# Fitting a minibinder to the strands of a DUF2283 domain

The binder covered a surface of β-strands and adjoining loops on a DUF2283 domain-containing protein, where exposed aromatic side chains lay among mostly acidic polar ones. The 92-residue minibinder met this surface mainly with its second and third helices and the loop between them.

Target sequence: MADPKDMKSRHLEAEGEMNYDFVNDILFFKIKDREYDFSIEFQNMVIDIDEEKFIVGIQIFDASKFLRMSKVNLREIPNWRFNAKLENNTIEIRLDYQLKIRNMIFEKNPIIIQENKSESLRPQVVQTI

Starting binder: RRRRLLELLRALEPDGRDERLYFASRQMRVLLRSREEGTLSEEMVRFIVKTLISYIKRMTGEARRAYYEVLADYVREQRPDFLAELEAVMRQ

Predicted structure:
Amino acid sequence: MADPKDMKSRHLEAEGEMNYDFVNDILFFKIKDREYDFSIEFQNMVIDIDEEKFIVGIQIFDASKFLRMSKVNLREIPNWRFNAKLENNTIEIRLDYQLKIRNMIFEKNPIIIQENKSESLRPQVVQTI
Amino acid sequence: RRRRLLELLRALEPDGRDERLYFASRQMRVLLRSREEGTLSEEMVRFIVKTLISYIKRMTGEARRAYYEVLADYVREQRPDFLAELEAVMRQ
Repeated sequence: MADPKDMKSRHLEAEGEMNYDFVNDILFFKIKDREYDFSIEFQNMVIDIDEEKFIVGIQIFDASKFLRMSKVNLREIPNWRFNAKLENNTIEIRLDYQLKIRNMIFEKNPIIIQENKSESLRPQVVQTI
Repeated sequence: RRRRLLELLRALEPDGRDERLYFASRQMRVLLRSREEGTLSEEMVRFIVKTLISYIKRMTGEARRAYYEVLADYVREQRPDFLAELEAVMRQ
């Protein structure tokens, strides 16, 4: 049996997709070409898990309120990056995006942290390219 | 018809007792609206349909039947490739 230190984080780097539903104010992130298995729900969010037990998506309900952004601005952001990490029994999801306001660019990196209560999930890092 | 299906979902909307109905109702509305607007990619549609099937598996009684009927109506018209999977849920 390997030393516990040798239990390294699993890695997935893949193309992702974002969709913001303006009418319903829901932000969807998902990793492409993964087979959905189940979801973890908390607060106003849903985290999605694939059949290989990677974190492959998140839905943020009432996204404009949660992210403190207007719905119009959410619809105008062309690119979002999704990063998920499970370490120390904690799920951390970071969304990276840029807002352009009057020739100034602002980097935004909201972080969502949730205790992992699923026994099927292992340490991992998931990143969009 | 879309309006009738949306009225059915509204009648079943959660009053704060079942968070699964909250998430399912909201995602169902996104899916049904995409029929009219064509704003979702095929990958995103597949994803939402799969999550809704997962929610329906965890529902019981009147809610399960109502959500099944609404999703089945969509699937028959737009994504018949999911019909077998969806019908299997109700046999359980």

All structures and binding effects here are computational predictions that would still have to be confirmed by experiment. Each round made one mutation in the current lead, initially the starting binder, and only superior variants were carried forward.

## The target's Glu41 and Asp62

Round 1, p.Tyr55Phe, was inferior by the score. On the binder's third helix, Tyr55 had both packed against the target's Glu41 and hydrogen-bonded to it. Phenylalanine kept the packing and reached the target's Val46, but had no hydroxyl to offer the carboxylate. The extra nonpolar contact apparently did not repay the lost bond.

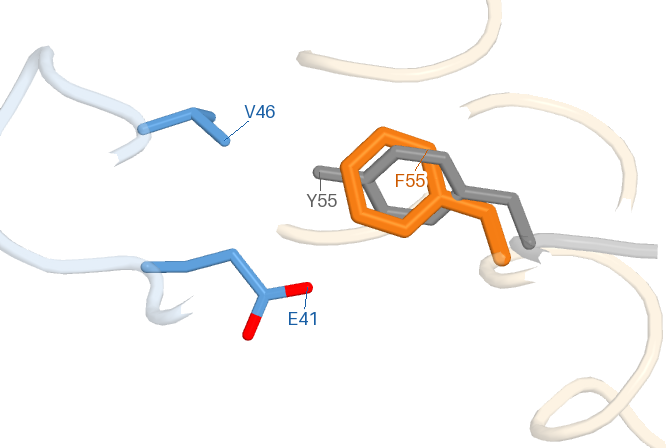
The binder's p.Tyr55Phe beside target Glu41 and Val46, with the old side chain gray, the new one orange and target residues blue. Only one of the repeated predictions is pictured each time, with dashes for its possible hydrogen bonds; some don't hold up in repeat predictions, and the text doesn't count them.

In round 2, the score rated p.Tyr22Leu inferior. Tyr22, on the second helix, had hydrogen-bonded to the target's Asp62, whereas leucine made no lasting contact. The bonds from binder Arg26 and Glu43 to the target backbone also disappeared, suggesting that this tyrosine helped seat more than its own corner.

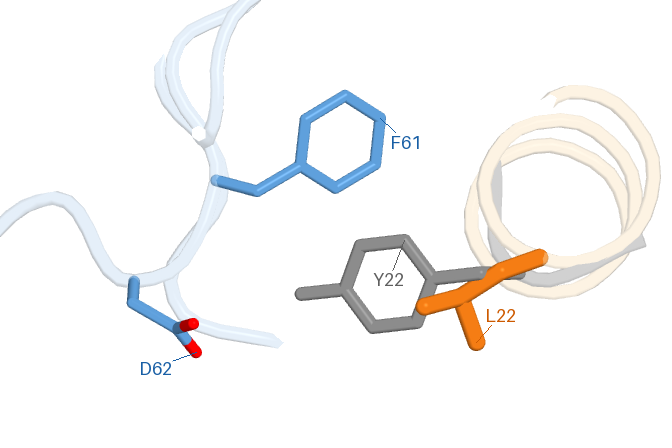
The binder's p.Tyr22Leu near target Phe61 and Asp62.

Round 3 tried p.Tyr55Met, which was inferior too. Methionine only grazed the target's Glu41 and Val46. Binder Arg26 lost its backbone hydrogen bond and salt bridge, and binder Phe47 left the target's Gln59. Neither replacement for Tyr55 could donate a hydrogen bond to Glu41, a plausible shared reason for their results.

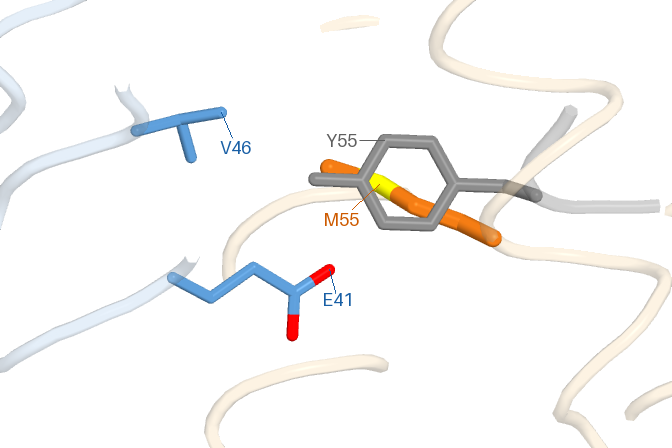
The binder's p.Tyr55Met with target Glu41 and Val46.

## The target's strand face and its margins

The score was essentially unchanged by p.Arg33Met in round 4. Both side chains rested on the target's Val23 from the second helix, and binder Arg26 picked up a contact with target Ile26. A hydrocarbon stretch seemed sufficient here, with or without the charge. The lead kept arginine.

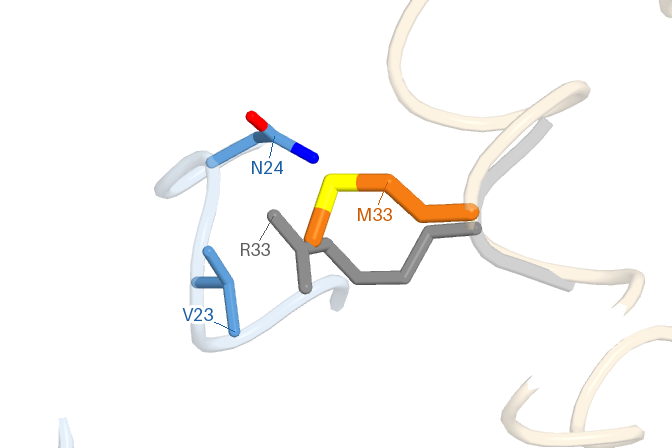
The binder's p.Arg33Met next to target Val23 and Asn24.

Round 5 brought p.Phe47His, which was superior by the score and became the current lead. From the third helix, phenylalanine had lain against the target's Lys30, Tyr36, Asp48 and Gln59. Histidine packed only against Lys30 and Asp48, but hydrogen-bonded to the latter. A carboxylate covered by a nonpolar ring loses water without gaining a partner, so a polar ring probably suited this site better.

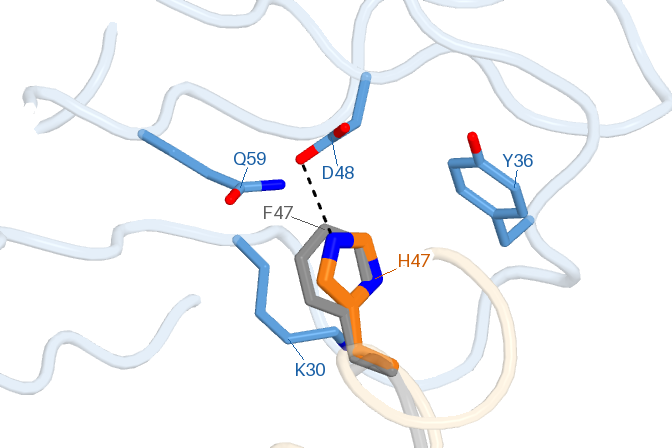
The binder's p.Phe47His among target Lys30, Tyr36, Asp48 and Gln59.

With p.Gln27Met, round 6 produced an inferior design. In the current lead, Gln27 on the second helix hydrogen-bonded to the target's Gln59 and leaned on its Phe61. Methionine touched both, plus target Val46, but gave up the bond. Pairing two amides was seemingly worth more than broader packing.

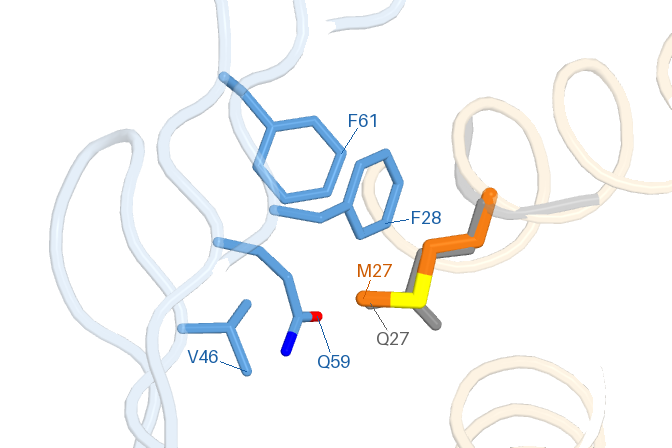
The binder's p.Gln27Met with target Phe28, Val46, Gln59 and Phe61.

Round 7's p.Ala66Val was level with the current lead and was not kept. This position lay on the binder's fourth helix, where neither side chain made a steady target contact.

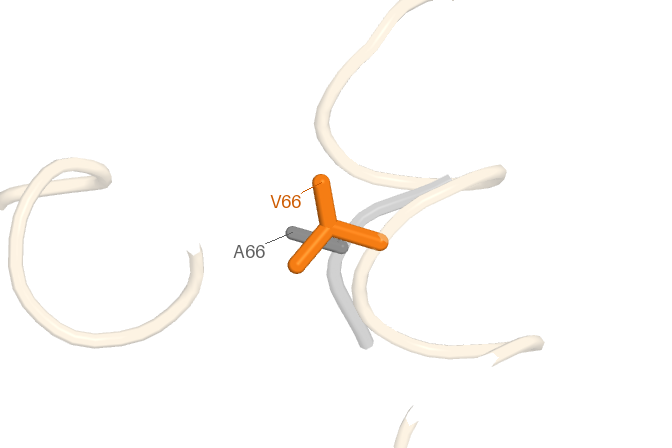
The binder's p.Ala66Val, with no target residue close enough to draw.

In round 8, p.Arg29Leu made no real difference to the score. Arginine and leucine alike just brushed the target's Asn24 from the second helix. Binder Arg26 gained target Ile26, while binder Phe23 lost target Asn44 and Met45, with no evident net effect. Arg29 stayed.

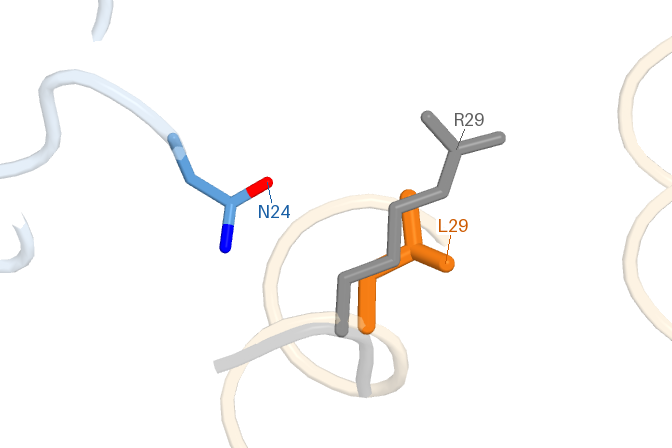
The binder's p.Arg29Leu beside target Asn24.

Round 9, p.Thr51Val, scored about the same as well, so threonine remained. These similarly shaped side chains both sat against the target's Tyr36 from the third helix, suggesting that the hydroxyl was dispensable. Small shifts elsewhere included binder His47 reaching Tyr36 and binder Glu43 approaching the like-charged target Glu17.

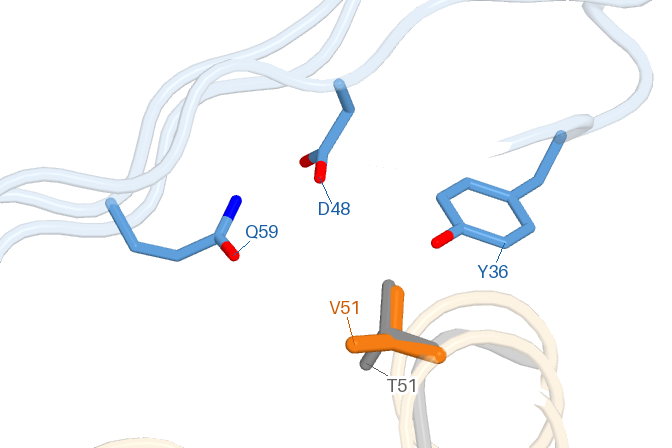
The binder's p.Thr51Val near target Tyr36, Asp48 and Gln59.

By the score, p.Phe23Leu in round 10 was inferior. Phe23 on the second helix had spread across the target's Glu41, Asn44, Met45, Val46 and Phe61. The smaller leucine lost Asn44 and Met45, and binder Tyr55 lost its hydrogen bond to Glu41, although binder Arg20 formed a salt bridge there. Round 8 had shed the same Asn44 and Met45 contacts without harm, so the ring's bulk, or its support of the Tyr55 bond, may have mattered more.

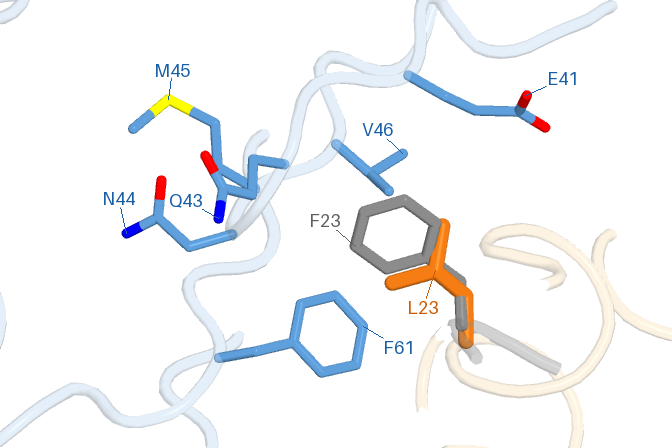
The binder's p.Phe23Leu against target Glu41, Gln43, Asn44, Met45, Val46 and Phe61.

## Around the target's Asp21 and Asn24

Round 11 tested p.Val30Ser, which proved superior and joined His47 in the current lead. Valine, on the second helix, had pressed against the target's Asp21, Asn24 and Phe28. Serine kept the Phe28 contact and hydrogen-bonded to Asp21. Binder Leu40 also reached Phe28, while the backbone of binder Ser41 bonded to target Asn19 and binder Met44 packed against it. The small donor probably both satisfied the carboxylate and let the neighbouring loop settle closer.

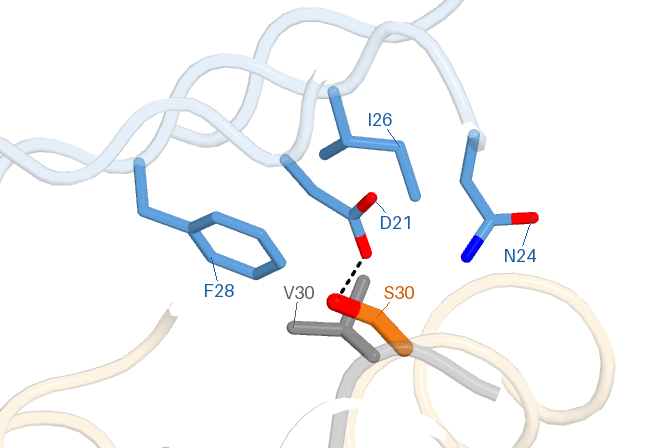
The binder's p.Val30Ser with target Asp21, Asn24, Ile26 and Phe28.

An inferior score followed p.Arg26Leu in round 12. From the second helix, arginine had hydrogen-bonded to the backbone of the target's Asn24, packed on its Phe61 and formed a salt bridge with its Asp62. Leucine offered only nonpolar contact with target Ile26 and Phe61, and binder Gln27 lost its bond to Gln59. New salt bridges from binder Arg20 and Arg33 apparently could not compensate.

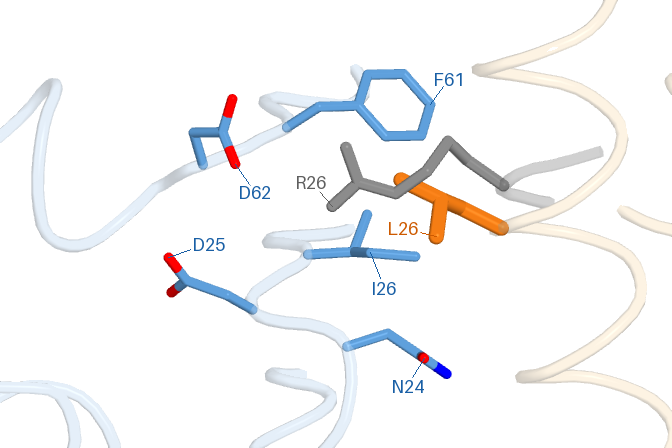
The binder's p.Arg26Leu among target Asn24, Asp25, Ile26, Phe61 and Asp62.

## The rim at the target's Glu41 and Tyr36

Round 13, p.Glu19Ala, left the score much as it was and was set aside. The glutamate, on the second helix, had only skimmed the target's Glu41, and alanine had no steady contact. Removing a like charge might have been expected to help, but the two acids were probably too loosely associated.

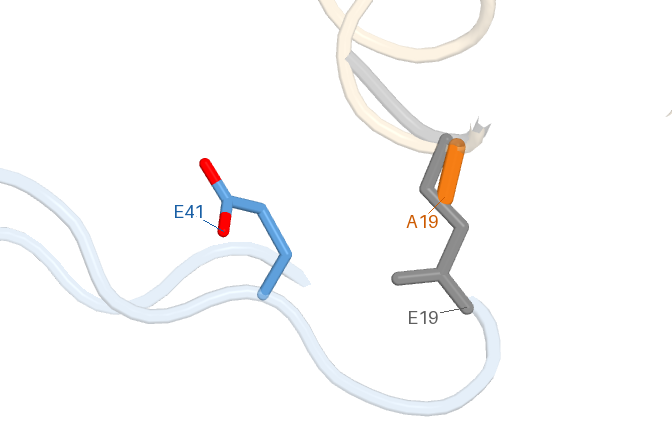
The binder's p.Glu19Ala near target Glu41.

In round 14, p.Ser54Asn was on a par with the current lead, which kept serine. Both residues touched the target's Tyr36 from the third helix, and asparagine added a hydrogen bond to it. The contacts do not explain why this brought no gain, though competition from water is one possibility.

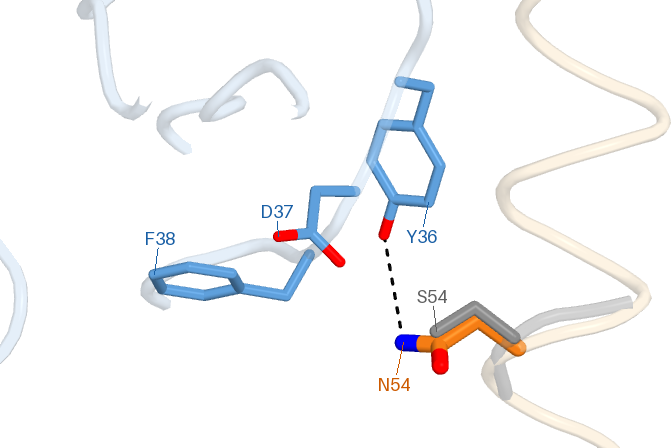
The binder's p.Ser54Asn alongside target Tyr36, Asp37 and Phe38.

## The target's Phe28 and the binder's periphery

The mutation in round 15, p.Ile48Leu, was superior by the score and entered the current lead. Both isomers packed against the target's Phe28 from the third helix, and the only new contact was between binder Glu43 and target Glu17. That does little to explain the gain. Leucine may have fitted the ring better, and it generally favors helices more than β-branched isoleucine does.

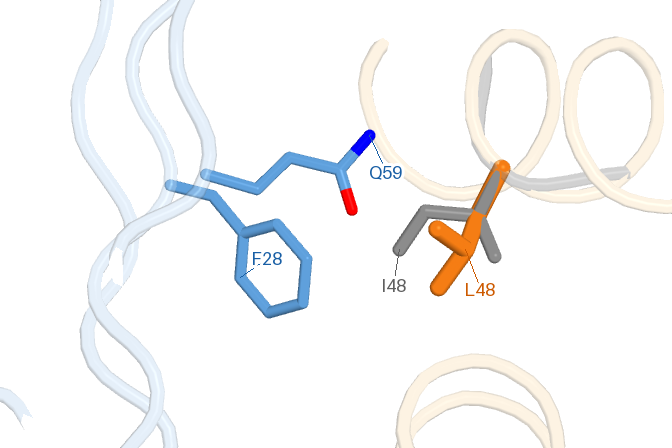
The binder's p.Ile48Leu with target Phe28 and Gln59.

Round 16's p.Arg1Ser had no appreciable effect on the score and was not adopted. Neither residue, at the binder's N-terminus, held any contact with the target.

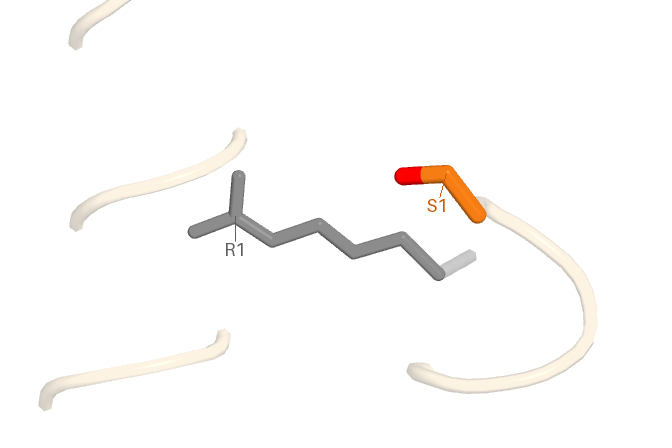
The binder's p.Arg1Ser, with no target residue within drawing range.

For round 17, p.Ser34Met gave an inferior result. Serine, on the second helix, had no steady target contact, while methionine reached the target's Asp21 and Phe28. Binder Thr39 gained a backbone bond to target Asn19, but the Leu40 packing and Ser41 backbone bond acquired in round 11 were lost. The longer side chain likely crowded that loop, besides placing a nonpolar group against a carboxylate.

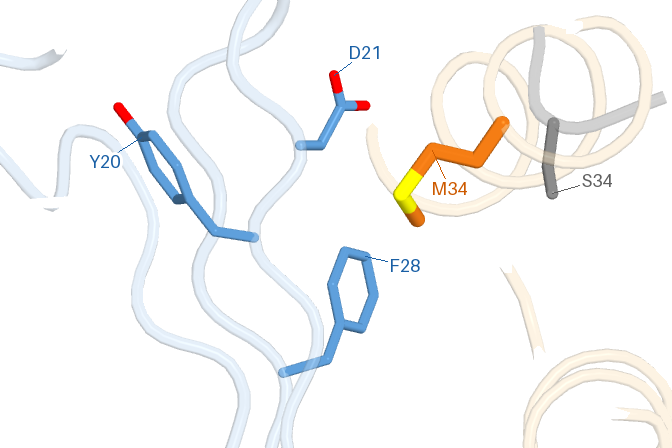
The binder's p.Ser34Met near target Tyr20, Asp21 and Phe28.

Round 18, p.Gln27Arg, was far inferior by the score. Arginine lay against the target's Ile26 and Gln59, losing both the hydrogen bond to Gln59 and the contact with Phe61, and the binder adopted a different pose. Like methionine, it failed to reproduce glutamine's pairing, and its length and charge may also have been hard to accommodate.

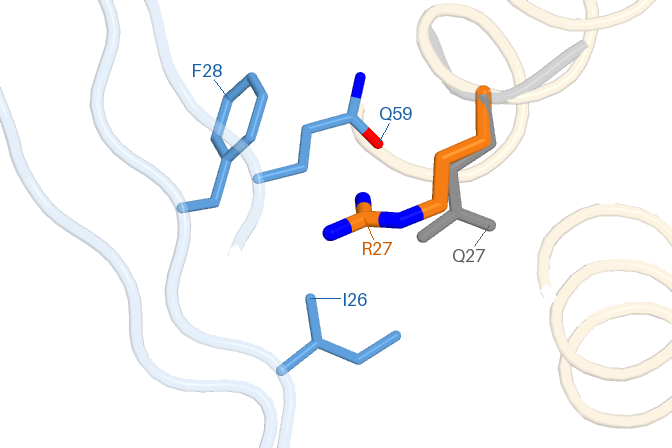
The binder's p.Gln27Arg with target Ile26, Phe28 and Gln59, the old binder laid onto the new pose.

## What the predictions favor on this surface

The best design was the lead from round 15, carrying p.Val30Ser + p.Phe47His + p.Ile48Leu. It was far superior to the starting binder by the score, and its interface was predicted with confidence.

Final binder: RRRRLLELLRALEPDGRDERLYFASRQMRSLLRSREEGTLSEEMVRHLVKTLISYIKRMTGEARRAYYEVLADYVREQRPDFLAELEAVMRQ

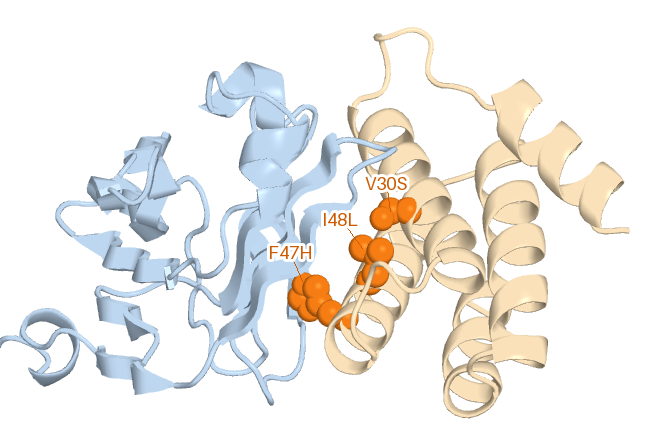
The whole final complex, with the target pale blue, the binder pale orange and the side chains that differ from the start as orange spheres.

The predictions favored giving the target's polar groups well-placed hydrogen-bond partners. On the binder, that meant a small donor, Ser30, for target Asp21 and a polar ring, His47, for target Asp48. It also meant keeping Tyr55 for target Glu41, Tyr22 and Arg26 for target Asp62, and the neutral amide of Gln27 for target Gln59.

Nonpolar packing was favored in particular places: binder Phe23 across the patch around target Val46 and Phe61, and binder Leu48, alongside Leu40 and Met44, on target Phe28. Binder positions 1, 19, 29, 33, 51, 54 and 66 tolerated the one substitution tried at each.

The models argued against trading those hydrogen bonds for hydrophobic contact, shrinking Phe23, adding bulk at binder position 34, or putting arginine at binder position 27.